Single mutations in a minibinder against holo-ACP synthase

The target was holo-ACP synthase from Sphaerotilaceae, an enzyme that attaches a phosphopantetheine arm to acyl carrier protein.

Target sequence: MRSPPSPLFLVVVHGIDIVDVPEYARMLNATMKAHLKTIFTPQELEECGDNERTAQRLAGRFATKEAVLKALGLPFGDGVAFLDVETVTADTGAPAVVTHRKVSERASQLGVQNWLVSTSHTSMSAVASVIGVRAAVAV

The site comprised helical residues between target E23 and I39, further helical residues including F62, E66, L69 and F82, and loops at T31–M32 and P75–A81. The 88-residue binder faced it mainly with its second and fourth helices.

Starting binder sequence: MEELKRRLREAVKNGKDNVYMLVKFLMDLYIYVMDDADAGDVEELKEVVRELIEALKDDESEEGKEIRELLEELEEFLEEKQEELEEQ

Predicted starting complex, target first:
Amino acid sequence: MRSPPSPLFLVVVHGIDIVDVPEYARMLNATMKAHLKTIFTPQELEECGDNERTAQRLAGRFATKEAVLKALGLPFGDGVAFLDVETVTADTGAPAVVTHRKVSERASQLGVQNWLVSTSHTSMSAVASVIGVRAAVAV
Amino acid sequence: MEELKRRLREAVKNGKDNVYMLVKFLMDLYIYVMDDADAGDVEELKEVVRELIEALKDDESEEGKEIRELLEELEEFLEEKQEELEEQ
Repeated sequence: MRSPPSPLFLVVVHGIDIVDVPEYARMLNATMKAHLKTIFTPQELEECGDNERTAQRLAGRFATKEAVLKALGLPFGDGVAFLDVETVTADTGAPAVVTHRKVSERASQLGVQNWLVSTSHTSMSAVASVIGVRAAVAV
Repeated sequence: MEELKRRLREAVKNGKDNVYMLVKFLMDLYIYVMDDADAGDVEELKEVVRELIEALKDDESEEGKEIRELLEELEEFLEEKQEELEEQ
């Protein structure tokens, strides 16, 4: 007996962003708590830890926020904030994207029902690719 | 420098409606100060930052308070940078 097929998704939007890790790390070391709080939720800060890889992990989450905003073509203004794109850890342990407020509204207007996210990094660069998708209608 | 000061004022002026762009500008500004600014540049930036903080002192909105906190952190950073440059 075969497993049911994977759901079919239609790609609605795509975004990609790359962040220079050493430059980001220097900015993070100079920045006080207020700047970090405007960029990252408390959960995002907690999940990236406090170790030698924290800058790479935060750069990856920053790149994800940028990639989502880019994919949605959001006009800057209208209360868009970095906090409106959040990376969370799914029950499977994989990263997932949640949007909020005006970012979520824009995604819905474009028909995005879910986000596929992939990140990768070296000591020099963090990259995030996101795909906003919707389920194909089976009728 | 005059263009950078103009951009700082504009980013803060629009910051209640576009905190995303304000934060992006501030990140670029931090890098400029760390890499390129001299003591005179730092002094000029401190003057603008203090002016902007004063302009927001009575703004009780959540956005205004957030912007003021960002500017106060930048002011502290500029003070530290100025001390560093004076020791060289």

All structures and outcomes described here were computed, and none was verified by experiment. Each variant carried one binder mutation and was compared with the parent sequence, the best design at that point.

The binder carrying D35N was predicted to bind far more weakly than the parent sequence. Binder D35, in helix 2, had formed a salt bridge with target R26. Asparagine has a similar shape but no charge, and the variant had no reliable pose, suggesting that the charge pair helped anchor the helix.

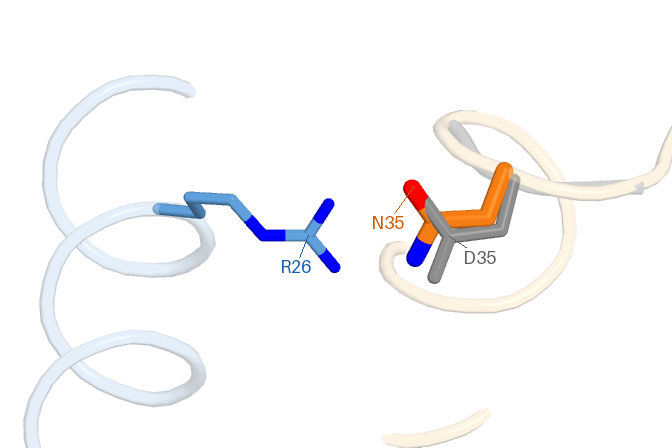
D35N overlaid on the parent pose beside target R26, with the old side chain gray, the new one orange and target residues blue. In every panel, a dashed line is a polar contact in that particular model; a bond that most other predictions lack is treated as absent in the text.

The modelled effect of Y20A was to weaken the interaction. Binder Y20, in helix 2, had hydrogen-bonded to target E66, rested against L69, F76 and F82, and shared a backbone hydrogen bond with V80. Alanine offers neither the ring nor the hydroxyl, which may explain why the variant could not be placed with confidence.

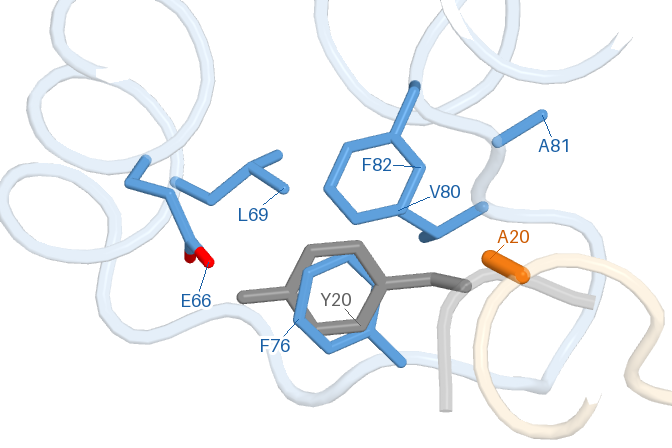
Y20A with target E66, L69, F76, V80, A81 and F82.

E73R was expected to lower affinity sharply. From helix 4, binder E73 had hydrogen-bonded to the backbone of target K33, A34 and H35, and to the H35 side chain. A carboxylate accepts hydrogen bonds from backbone amides, whereas arginine is a longer, positively charged donor. That mismatch probably left the variant without a dependable pose.

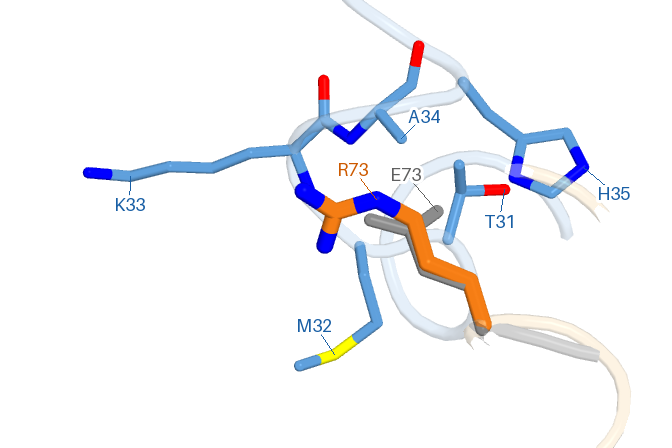
E73R overlaid on the parent pose beside target T31 through H35.

Variant V19M gave a predicted gain in affinity and became the parent sequence. Binder V19, early in helix 2, had lain against target A81, while the longer methionine only grazed V80. These contacts did not explain the gain.

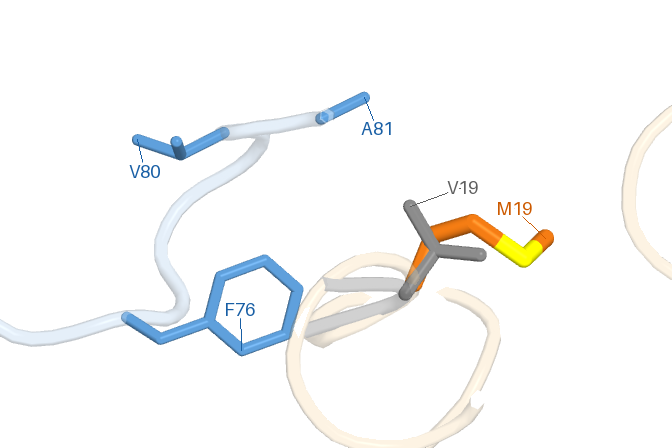
V19M with target F76, V80 and A81.

With M34E, the binder underperformed the parent sequence in predicted binding. Binder M34, in helix 2, had leaned on target R26. Glutamate might have paired with that arginine, but it made no persistent contact, so nonpolar packing appeared to be lost with nothing in return.

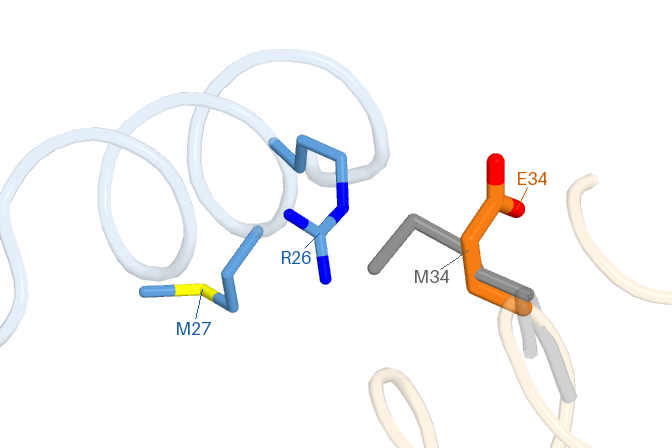
M34E with target R26 and M27.

L70A weakened the computed interaction. Binder L70, in helix 4, had covered target A34, H35 and T38, whereas alanine reached only H35. The larger hydrophobic side chain was probably needed to span the gap to this target helix.

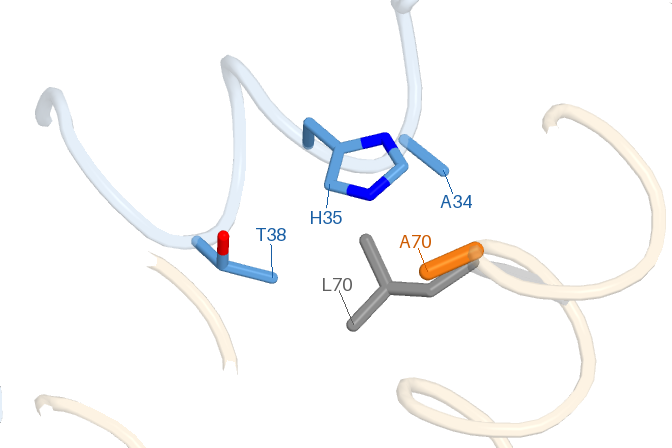
L70A with target A34, H35 and T38.

I31N was expected to reduce affinity. Binder I31, in helix 2, had packed against target E23, but asparagine merely brushed E23 and R26. The backbone hydrogen bond from binder D17 to target G79 also disappeared, as did the contact of binder Y30 with target A30. A small polar group apparently provided too little packing surface.

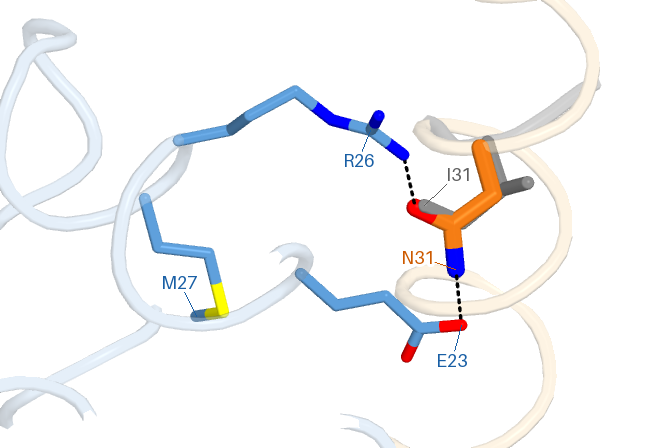
I31N with target E23, R26 and M27.

For variant F77A, the prediction was a loss in affinity. Binder F77, in helix 4, had rested on target A30, and alanine kept no stable contact. Binder K24 also lost its packing against target F82. The ring likely supplied the reach needed to meet so small a target side chain.

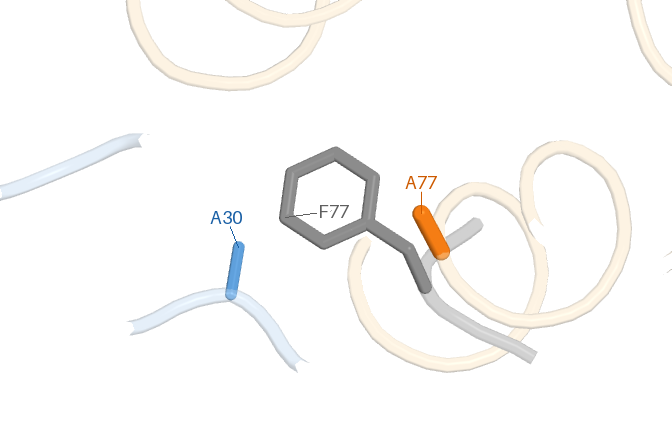
F77A with target A30.

The binder carrying M21L roughly matched the parent sequence in predicted binding and was not retained. In this background, neither residue at this helix 2 position touched the target consistently, which fitted a neutral exchange of hydrophobic side chains. The hydrogen bond between binder E73 and target H35 was lost without evident cost.

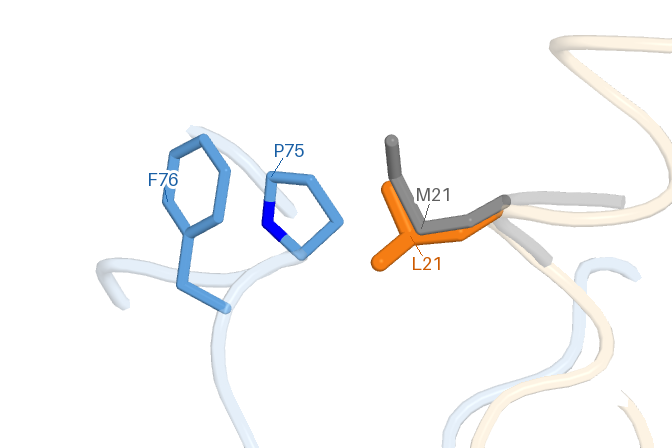
M21L with target P75 and F76.

In the model, V23L weakened the interaction. Binder V23, in helix 2, had sat against target I39 and F82, whereas leucine met T38 and F82. Binder E73 gained a hydrogen bond to the target M32 backbone, but binder N18 lost one to G77 and binder L26 lost contact with H35. The extra bulk may have shifted the helix.

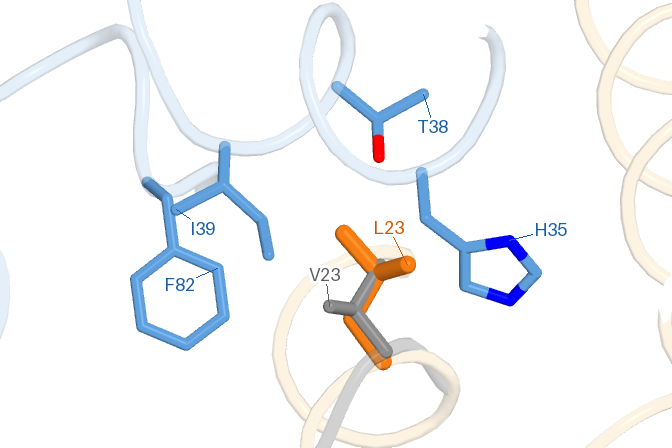
V23L with target H35, T38, I39 and F82.

V23A was expected to leave affinity about intact and was not carried forward. Alanine gave up target I39 but kept F82, and its backbone hydrogen-bonded to H35. Nearby, binder M19, Y20 and M27 gained contacts with target T38, A81 and H35, respectively, while binder Y30 and E73 lost interactions with H35. The position seemed to tolerate shrinking better than enlargement.

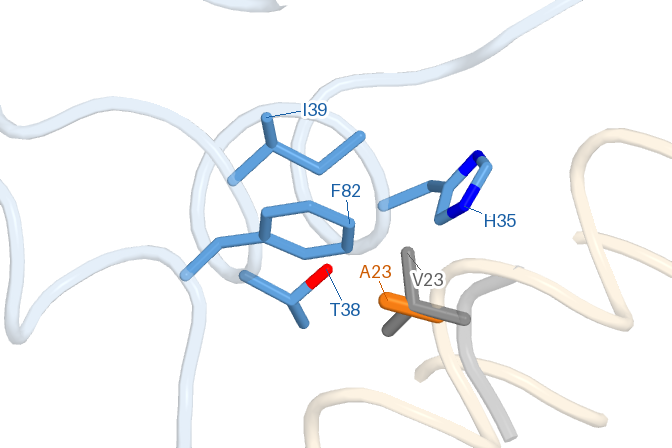
V23A with target H35, T38, I39 and F82.

Variant I31Y produced a large predicted gain in affinity and became the parent sequence, with V19M retained. Isoleucine had contacted only target E23. Tyrosine kept that contact, hydrogen-bonded to the E23 backbone and extended onto target M27. Binder Y30 also gained target M27, although several interactions with H35 were lost. A broad ring with a polar tip probably supplied both the packing and the reach that asparagine had lacked.

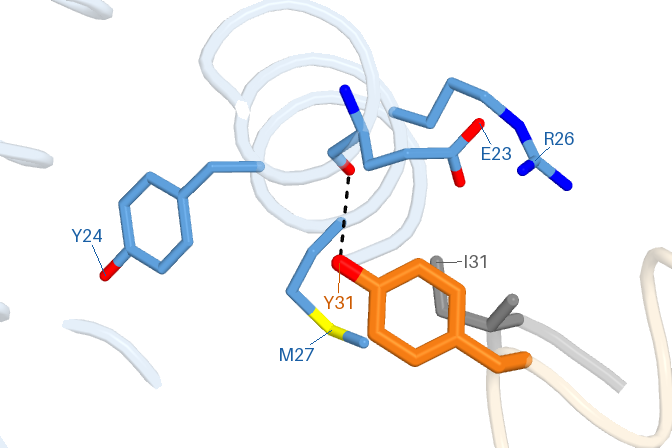
I31Y with target E23, Y24, R26 and M27.

Carrying M34L, the binder fell far below the parent sequence in modelled binding. Leucine touched target R26 and A30, just as methionine now did. Elsewhere, the interactions with target H35 returned and binder Y30 lost target M27. The contacts did not account for so large a drop, although both replacements at position 34 hinted that methionine's flexible, unbranched, nonpolar chain mattered.

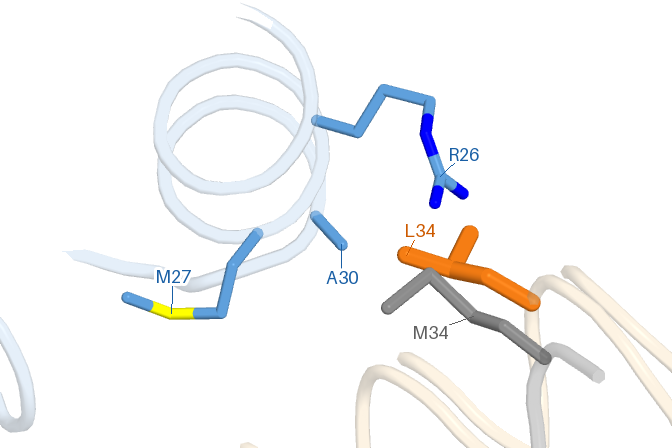
M34L with target R26, M27 and A30.

The computed effect of M27Q was a severe weakening of the interaction. Binder M27, midway along helix 2, had nestled among target Y24, M27, H35 and F62. Glutamine is similar in length, but its amide is costly to bury in such largely nonpolar surroundings, a plausible reason why no trustworthy pose emerged.

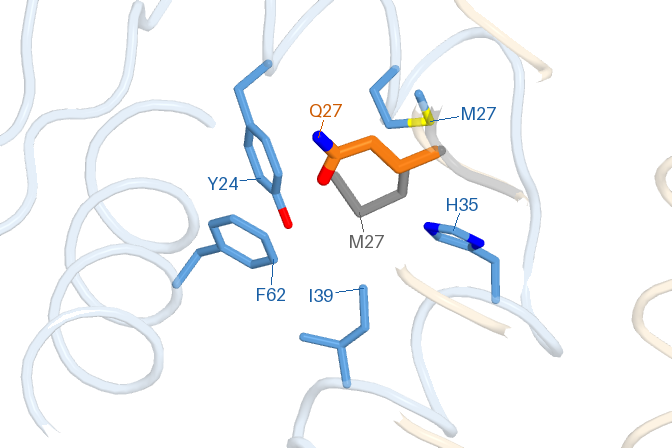
M27Q overlaid on the parent pose beside target Y24, M27, H35, I39 and F62.

D35N, tested again with V19M and I31Y present, was expected to lower affinity greatly. Binder D35 had still been paired with target R26, and the neutral variant once more lacked a reliable pose. The added tyrosine apparently could not compensate for the missing salt bridge.

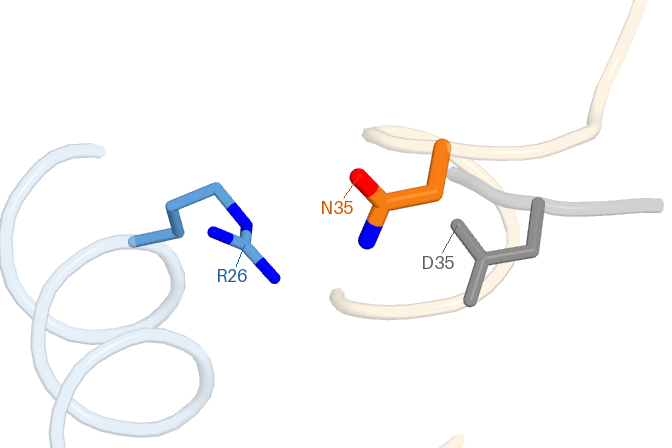
D35N with target R26.

Variant Y20R showed a large predicted loss in affinity. Arginine formed a salt bridge with target E66, hydrogen-bonded to the L74 backbone and lay against L69, F76 and F82. However, the tyrosine's contacts with P75 and V80 were gone, along with the backbone hydrogen bonds to V80 and, from binder D17, to G79. Together with Y20A, this suggested that the aromatic ring helped seat the binder against the target loop, a role that a new charge pair could not fill.

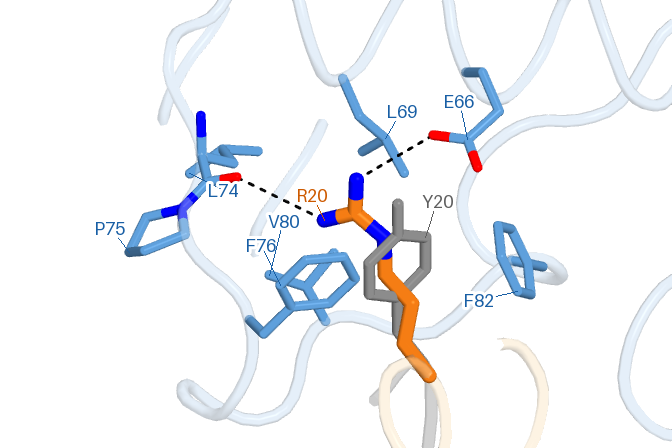
Y20R with target E66, L69, L74, P75, F76, V80 and F82.

The binder carrying E73D was predicted to underperform the parent sequence. Glutamate had hydrogen-bonded to the backbone of target M32, K33 and A34, while aspartate, one carbon shorter, kept only the bond to A34. Given the earlier result with E73R, the position appeared to need both negative charge and sufficient length.

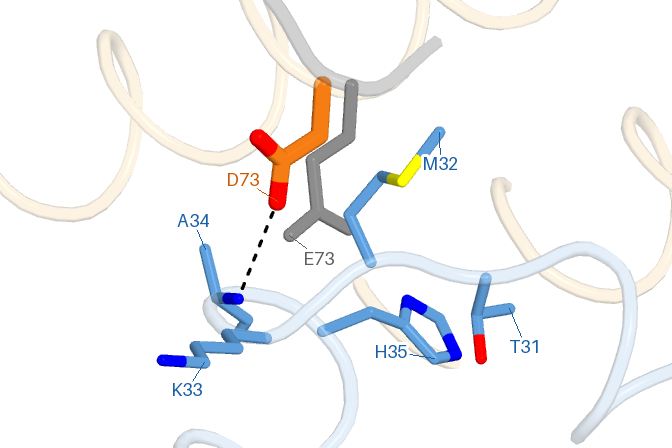
E73D with target T31 through H35.

The best design overall combined V19M and I31Y. It had a confidently modelled interface and was predicted to bind far better than the starting design.

Final binder sequence: MEELKRRLREAVKNGKDNMYMLVKFLMDLYYYVMDDADAGDVEELKEVVRELIEALKDDESEEGKEIRELLEELEEFLEEKQEELEEQ

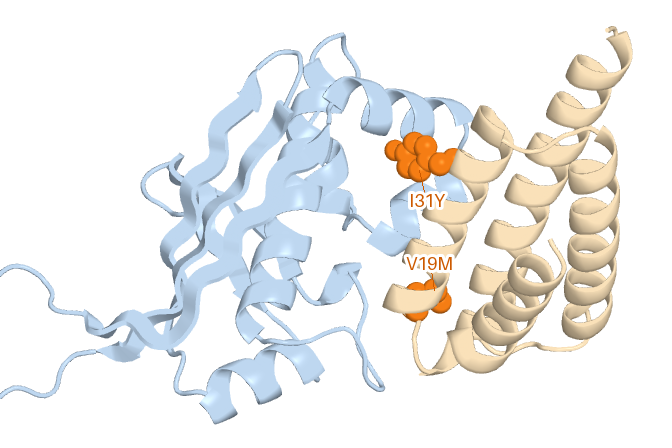
The final complex, with the target pale blue, the binder pale orange and the side chains that differ from the start as orange spheres.

Overall, the predictions favored a binder with nonpolar packing along helix 2 and a few well-placed polar anchors. That helix carried tyrosine at position 20 against target E66 and the P75–V80 loop, methionine at 27 among target Y24, M27 and F62, and tyrosine at 31 reaching the target E23 backbone. Methionine at 34 and a negative charge at 35 engaged target R26. On helix 4, the predictions favored large hydrophobic side chains at 70 and 77, and glutamate at 73 to meet the target M32–A34 backbone. Binder K24 paired with target E66 but was not varied. Methionine was preferred to valine at 19 for unclear reasons, while 21 tolerated leucine and 23 tolerated alanine. The changes to avoid were trimming 20, 70 or 77 to alanine, placing arginine at 20 or 73, shortening 73, neutralizing 35, enlarging 23, introducing an amide at 27 or 31, and exchanging methionine 34 for leucine or glutamate.